The target is a rhodanese-like domain-containing protein from Gammaproteobacteria.

Target sequence: MPEGNYAGDLTCQEAWDVLTNDPTAVLVDVRTRIEWQLIGKPDLASVNKEPLYLQWVTMEGINPHFIEELKAQLVEKGVARDAPIIFMCQSGGRSRMSAMQCMEQGYSNCYNLAEGFEGALDEQQHRNSINGWKVAGLPWTQS

Starting minibinder sequence: VKFPKLEPTNMEDLRKYLREVLRKLGDLDDYYIDFPDIKEIYRVLFSLIAKYGIEELRKALKQ

Predicted structure:
Amino acid sequence: MPEGNYAGDLTCQEAWDVLTNDPTAVLVDVRTRIEWQLIGKPDLASVNKEPLYLQWVTMEGINPHFIEELKAQLVEKGVARDAPIIFMCQSGGRSRMSAMQCMEQGYSNCYNLAEGFEGALDEQQHRNSINGWKVAGLPWTQS
Amino acid sequence: VKFPKLEPTNMEDLRKYLREVLRKLGDLDDYYIDFPDIKEIYRVLFSLIAKYGIEELRKALKQ
């Protein structure tokens, strides 16, 4: 069970269903910029959306401006307080913390995409084999 | 955290090394990584980008 307060964990397919079926829903990718550049990014064009991007950690450590920047992006995009906001990282840890912080700011439906973009490690310590955005067959881009 | 010397001899060795460095980014999701580890991970990634370029690293990750 999560130790903090947030709306819950979603699989990649559940997150895709929310993004597809709820026009107010948004995805927030909280990975590092290097991960966006090297690993790839979710592609939400087919559901007429663009992910929000905000690093949970930077080269200086945990981003001390995370909450201020999150609120600014949510306000700029007109995201309602009760809209589903889905946070995603590599495999669910950073995004769980992000969802909890967003809930503390008065957003009532902040979810953690628990599988993440790359999913869990397999027996050979590889990702993208058990679960995750790419394994789920969801659209993504690498440029 | 410490990483092996950056001298892969072929694309497979580069891919394995890059996967290991990126796997250490997953440690950021474990809530136990301290600040020095974050800097070292970034240092290695910047070094790889400087040596090989972003496109070559992307190719290595695709196989």
């Amino acid at each position: 069970m999560p130790e903090g307060n947030y709306a819950g964990d979603l699989t990649c397919q559940e997150a895709w269903d929310v993004l597809t079926n709820d026009p107010t829903a948004v995805l927030v990718d909280v990975r590092t910029r290097i991960e966006w550049q090297l690993i790839g990014k979710p592609d939400l064009a087919s559901v007429n959306k663009e992910p929000l991007y905000l690093q949970w950690v930077t080269m200086e450590g945990i981003n001390p401006h995370f909450i201020e920047e999150l609120k600014a992006q949510l306000v700029e995009k007109g995201v309602a307080r009760d809209a589903p906001i889905i946070f995603m990282c590599q495999s669910g840890g950073r995004s769980r913390m992000s969802a909890m912080q967003c809930m503390e700011q008065g957003y009532s439906n902040c979810y953690n995409l628990a599988e993440g973009f790359e999913g869990a490690l397999d027996e050979q310590q590889h990702r993208n084999s058990i679960n995750g955005w790419k394994v789920a067959g969801l659209p993504w881009t690498q440029s | 955290v410490k990483f092996p010397k950056l001298e892969p001899t072929n694309m497979e060795d580069l891919r394995k090394y890059l996967r290991e460095v990126l796997r250490k980014l997953g440690d950021l999701d474990d809530y136990y990584i301290d600040f020095p580890d974050i800097k070292e991970i970034y240092r290695v990634l910047f070094s790889l980008i400087a040596k090989y370029g972003i496109e070559e690293l992307r190719k290595a990750l695709k196989q």

Every structure and binding outcome here comes from computation rather than experiment.

Is Leu57→Arg a mutation I'd regret ordering, binding-wise?

Probably; predicted binding gets far worse. Leu57, in the binder's third helix, rests against target Leu38, and with arginine there the binder has no reliable modelled placement. A long, charged side chain likely suits this hydrophobic contact poorly. The starting design remains the reference, the best design so far, on which each trial builds.

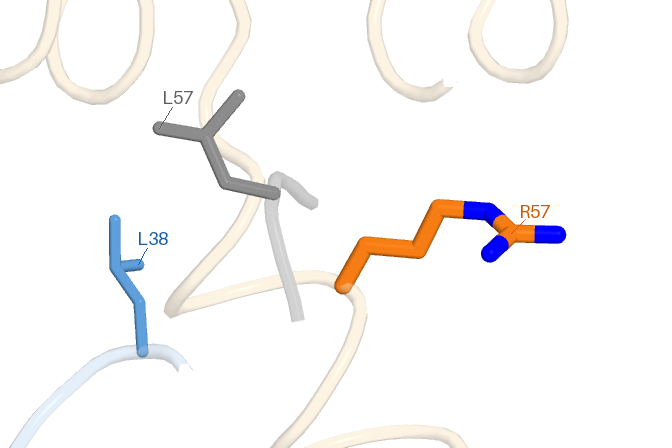
Leu57→Arg laid onto the earlier pose beside target Leu38, with the old side chain gray, the new one orange and the target blue. In every panel, a dashed line is a polar contact in that particular model; the discussion ignores those that don't recur across predictions.

Please excuse the basic question, but what does Asp29→Tyr do to affinity for the target?

It raises predicted affinity. Asp29, in a binder loop, hydrogen-bonds to target Ser91 and forms a salt bridge with target Arg94. Tyrosine instead lies against the target's Met1, Gly93, Arg94 and Met97, with a backbone hydrogen bond to Trp56. Nearby, binder Tyr31 gains contacts with target Trp56 and Gln101. Broader packing appears to outweigh the lost polar bonds, and this variant becomes the reference.

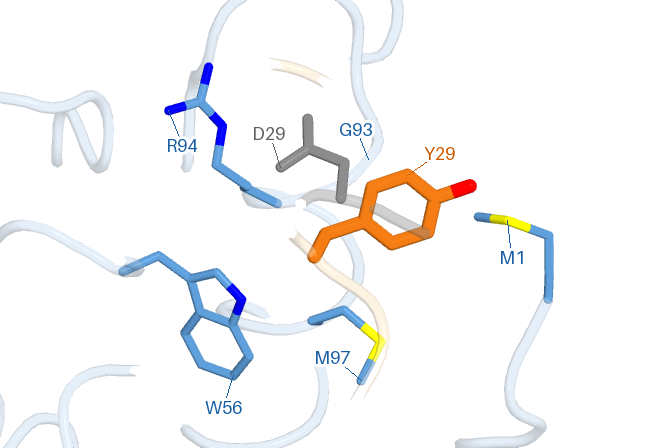
Asp29→Tyr, with the old binder laid onto the new pose, among target Met1, Trp56, Gly93, Arg94 and Met97.

Suppose Ile38→Val were present. Would this become a poorer binder?

No, it is predicted to be about as good as before. In the binder's second helix, isoleucine touches target Met59 and Gly61; valine keeps both and also meets target Val57. A slightly smaller branched side chain seems sufficient, but with no gain the reference keeps Ile38.

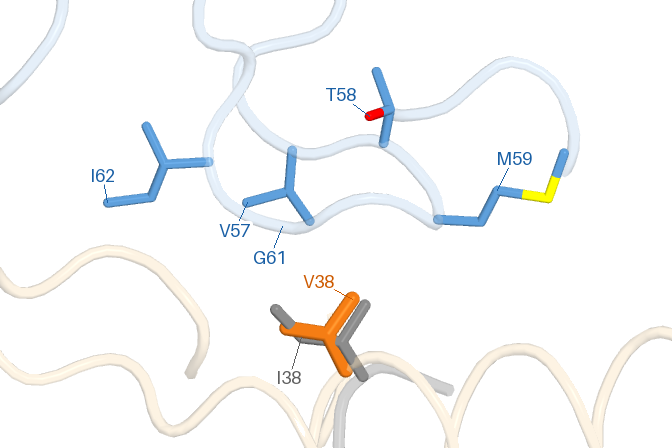
Ile38→Val beside the target loop containing Val57, Met59 and Gly61.

Does Lys62→Ser raise, lower or preserve binding to the target?

It lowers predicted binding. Lys62, near the binder's C-terminus, only grazes target Gln142, and serine makes no lasting contact. Elsewhere, binder Arg19 loses its packing against target His126. These small changes do not clearly explain the drop. Lys62 stays.

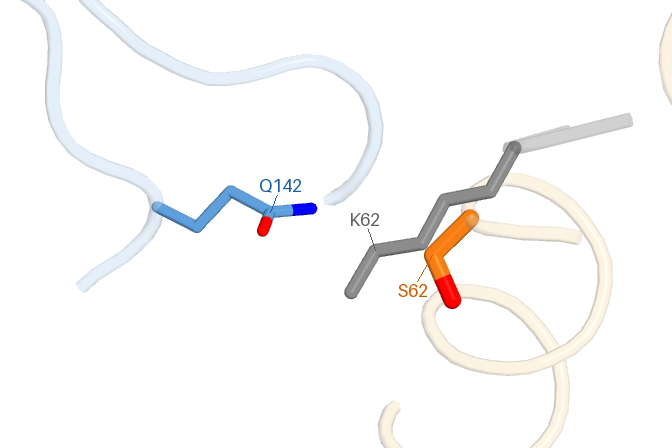
Lys62→Ser near target Gln142.

Would I regret ordering Leu22→Asn?

Probably; binding is expected to be much worse. Leu22, in the binder's first helix, only brushes target Glu35, Ile39 and Gln90, yet the asparagine variant cannot be placed on the target with confidence. Such light contacts hardly account for that, so leucine may be supporting the binder's own fold. It is retained.

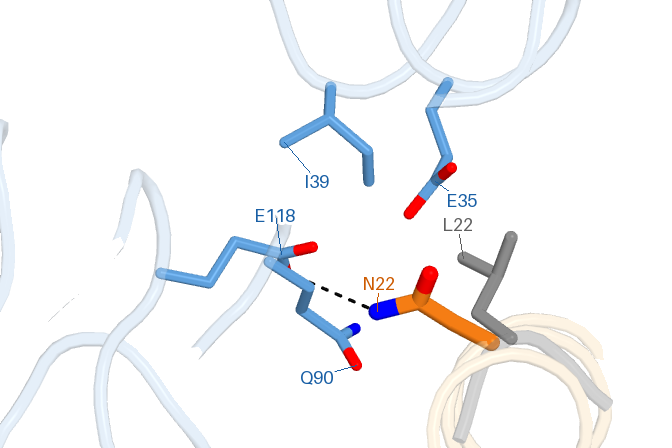
Leu22→Asn with target Glu35, Ile39, Gln90 and Glu118.

Forgive a simple question, but what does Tyr42→Phe do to affinity?

It raises it, by prediction. Tyr42, in the binder's second helix, sits against target Ile34, Thr58 and Met59. Phenylalanine keeps these partners and adds target Thr32 and Val57. The only chemical difference is the missing hydroxyl, which suggests that a plain ring settles better into this largely nonpolar patch. Phe42 joins Tyr29 in the reference.

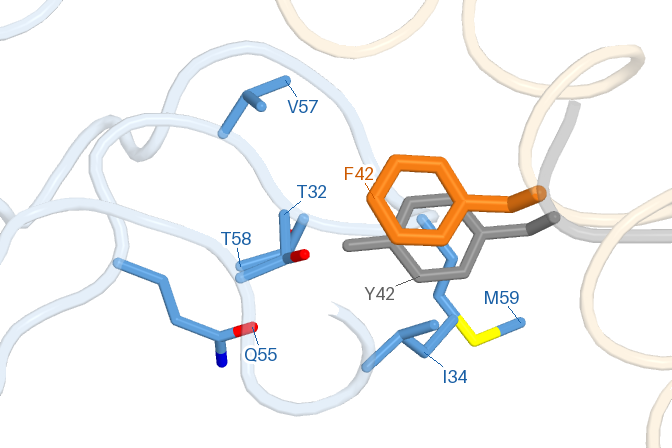
Tyr42→Phe among target Thr32, Ile34, Val57, Thr58 and Met59.

Suppose the binder carried Leu25→Ala. Would it bind more poorly?

Yes, it is modelled as a poorer binder. Leu25 reaches from the first helix to target Thr32 and Glu35, whereas alanine holds no steady contact. The binder shifts, gaining some contacts but losing those from its Leu28 to target Val57 and its Tyr29 to target Trp56. Leucine's shape probably helps seat the helix, and the reference keeps it.

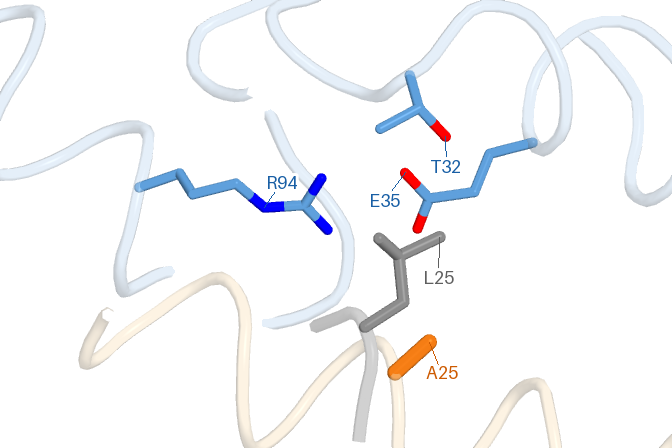
Leu25→Ala near target Thr32, Glu35 and Arg94.

Can you say whether Arg23→His raises, lowers or preserves binding?

It roughly preserves predicted binding. Arg23, in the binder's first helix, leans on target Leu121. Histidine does the same and also touches target Arg127, to no evident benefit. The contact apparently does not require arginine's length or charge. The reference is unchanged.

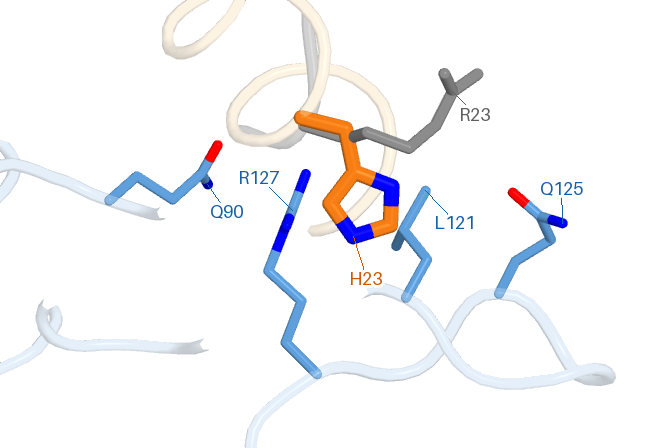
Arg23→His with target Gln90, Leu121, Gln125 and Arg127.

Is Leu57→Val an order I'd come to regret?

Probably; computed binding falls steeply. Where the third helix's leucine meets target Leu38, valine leaves the binder without a dependable bound arrangement. Since arginine also fares badly here, the position seems to need leucine's reach and shape as well as its hydrophobicity. Valine's weaker preference for helices may contribute. Leu57 stays.

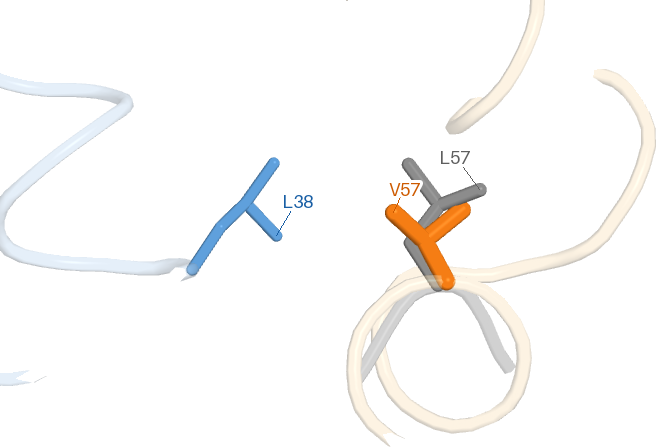
Leu57→Val beside target Leu38.

If I may ask something basic, what does Ile38→Phe do to affinity?

It greatly reduces predicted affinity. In the current reference, Ile38 of the second helix touches target Val57 and Gly61; phenylalanine keeps only Val57. Binder Leu28 also loses target Val57, and binder Tyr29 and Tyr31 lose contacts with target Trp56. Given that valine is tolerated, the ring is probably too bulky to fit against this target loop. Ile38 remains.

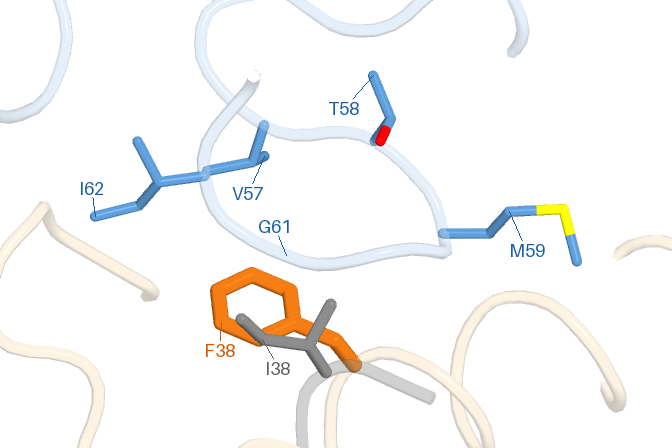
Ile38→Phe beside target Val57, Thr58, Met59, Gly61 and Ile62.

Suppose Leu28→Glu were introduced. Would binding suffer?

Yes, predicted binding is weaker. Leu28, in a binder loop, covers target Val57, while glutamate finds no stable partner. The binder moves, losing backbone hydrogen bonds to target Gln90 and Trp56. A carboxylate is likely a poor match for valine's nonpolar side chain, and the mutation is not carried forward.

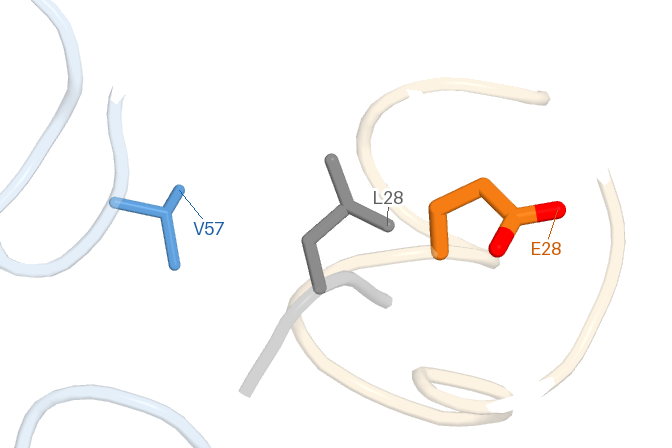
Leu28→Glu near target Val57.

Is binding raised, lowered or preserved by Leu25→Met?

It is sharply lowered in the prediction. Methionine keeps this first-helix position's contact with target Glu35 but not with Thr32. The binder shifts, and its Arg19 loses both packing and a hydrogen bond with target His126. Both the shorter alanine and the longer, flexible methionine disturb the pose, so leucine's branched shape appears to matter. The reference keeps Leu25.

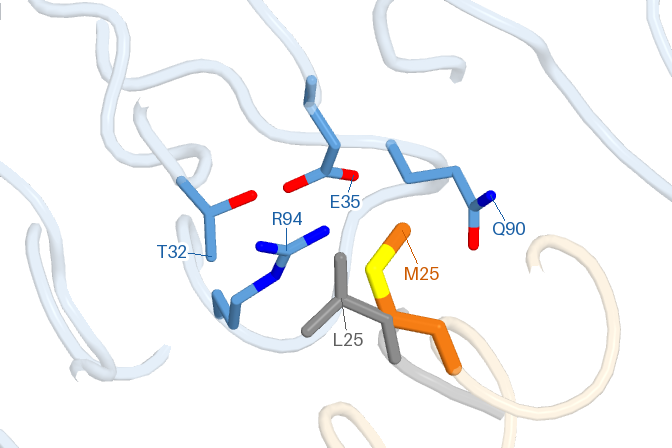
Leu25→Met with target Thr32, Glu35, Gln90 and Arg94.

Would I be sorry, binding-wise, to have ordered Ile49→Val?

Not really; predicted binding is about the same. Ile49, in the binder's second helix, touches target Ile34. Valine loses that contact, as does binder Phe42. Other binder residues around target Ile34, such as Leu45 and Phe46, may cover it well enough. The reference retains Ile49.

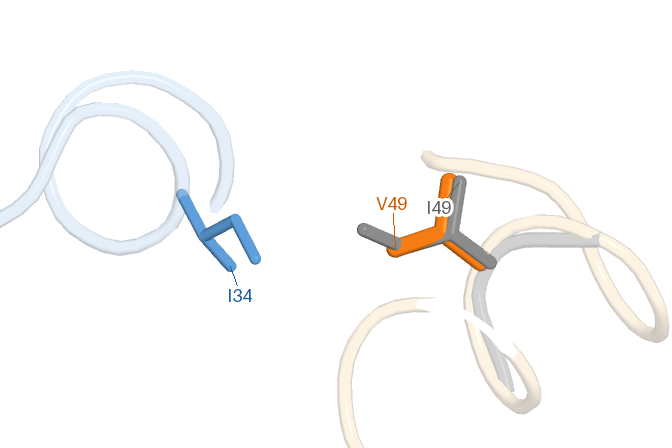
Ile49→Val near target Ile34.

Pardon the elementary question, but how does Ile54→Ser affect affinity?

It is expected to reduce it severely. Ile54, in the binder's third helix, nestles against target Gln37 and Leu38, and the serine variant yields no trustworthy model of the complex. A small polar side chain presumably cannot replace that nonpolar cover on the target helix. Ile54 is kept.

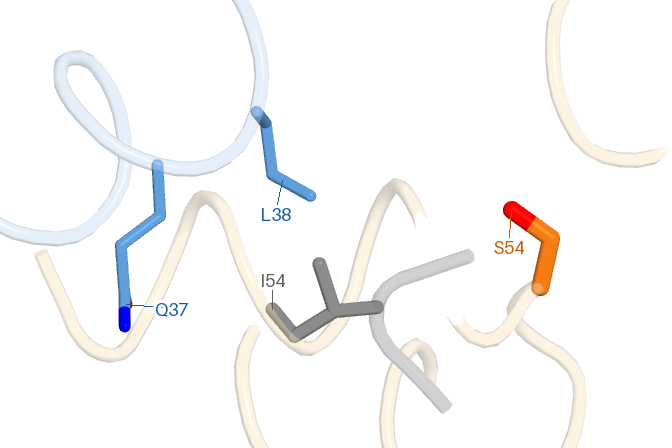
Ile54→Ser laid onto the earlier pose beside target Gln37 and Leu38.

Suppose Gly26→Val were made. Would the result be a poorer binder?

Yes, a far poorer one by prediction. Gly26, in the binder's first helix, lightly touches target Gln90 and Arg94; with valine, the binder's position becomes uncertain. The helix may pass too close to the target here to leave room for a branched side chain. Glycine stays.

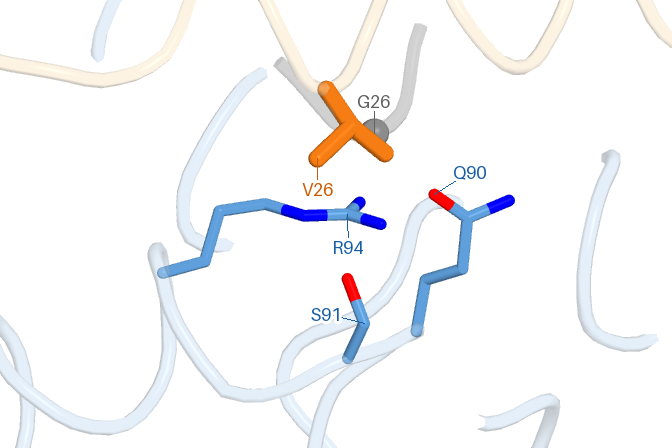
Gly26→Val with target Gln90, Ser91 and Arg94.

Does Leu45→Glu strengthen, weaken or preserve binding?

It weakens modelled binding greatly. Both side chains reach from the second helix to target Ile34, but with glutamate the binder shifts and its Leu25 leaves target Thr32 and Glu35. A new salt bridge between binder Asp27 and target Arg127 does not compensate. Placing a charge against isoleucine is the likely cost, and Leu45 remains.

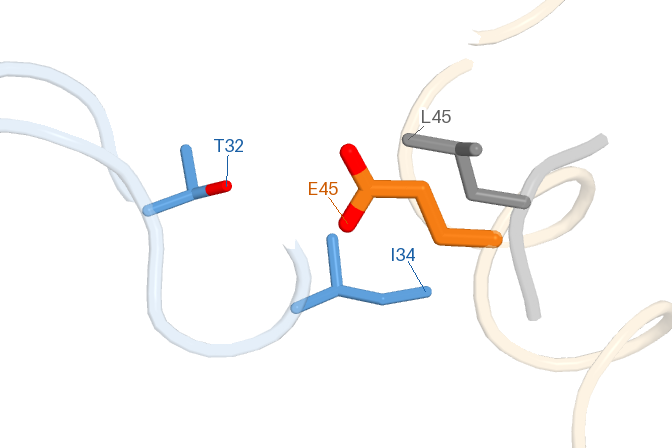
Leu45→Glu beside target Thr32 and Ile34.

Is Arg58→His something I'd regret ordering?

Probably; predicted binding is far worse. Arg58, in the binder's third helix, hydrogen-bonds to the backbone of target Gln37 and lies along target Leu38 and Gln142. No convincing bound position emerges with histidine, which is plausibly too short to supply both the bond and the packing. Arg58 is retained.

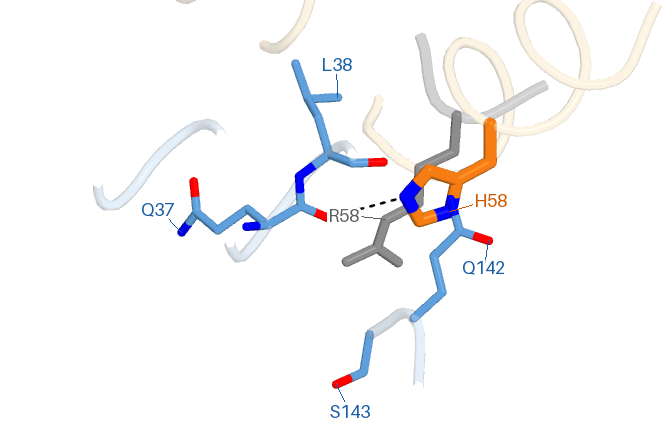
Arg58→His with target Gln37, Leu38, Gln142 and Ser143.

Excuse my asking, but what does Tyr31→Pro do to affinity?

It raises predicted affinity. Tyr31, in a binder loop, contacts target Trp56, Ile62 and Met97 and hydrogen-bonds to target Gln101. Proline keeps only Trp56 and Met97. Binder Ile38 and Lys39 gain contact with target Met59, while binder Phe35 leaves target Glu60 and Gly61. Proline may stiffen the loop in a shape that seats the second helix better. Pro31 enters the reference.

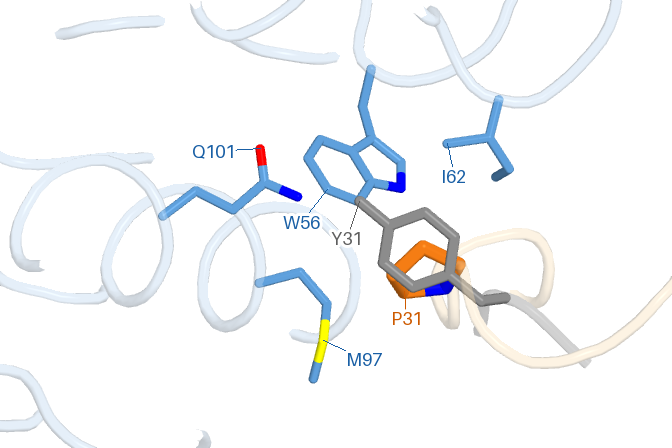
Tyr31→Pro among target Trp56, Ile62, Met97 and Gln101.

Which design comes out best overall?

It is the one carrying Asp29→Tyr + Tyr31→Pro + Tyr42→Phe, which is predicted to bind far better than the starting design.

Final sequence: VKFPKLEPTNMEDLRKYLREVLRKLGDLYDPYIDFPDIKEIFRVLFSLIAKYGIEELRKALKQ

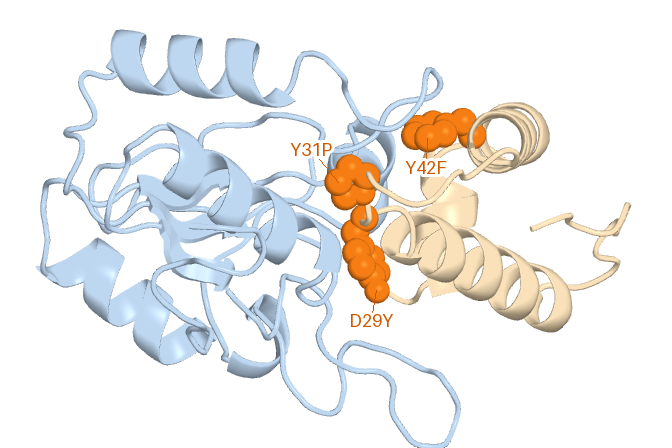
The final complex, with the target pale blue, the binder pale orange and the side chains from Asp29→Tyr + Tyr31→Pro + Tyr42→Phe as orange spheres.

What does this target want from a binder?

The predictions favor closely fitted nonpolar side chains over the target's Ile34 and Leu38 and its loop from Trp56 to Met59. Binder Phe42 spans target Ile34 and that loop, supported by Leu45 and Phe46. Binder Ile54 and Leu57 cover target Leu38, with Arg58 adding a hydrogen bond to the neighboring target backbone. Leucines suit binder positions 25 and 28, while Tyr29 and Pro31 are favored against target Trp56 and Met97. Binder Leu22, Gly26 and Lys62 are worth keeping despite their light contacts.

There is some predicted freedom at binder positions 38 and 49, which accept valine, and at 23, which accepts histidine. The predictions disfavor the charged or polar replacements tried at 22, 28, 45, 54 and 57, added bulk at 26 and 38, and histidine at 58. Even the nonpolar substitutes tried at 25 and 57 cost predicted binding, so shape appears to count as much as hydrophobicity.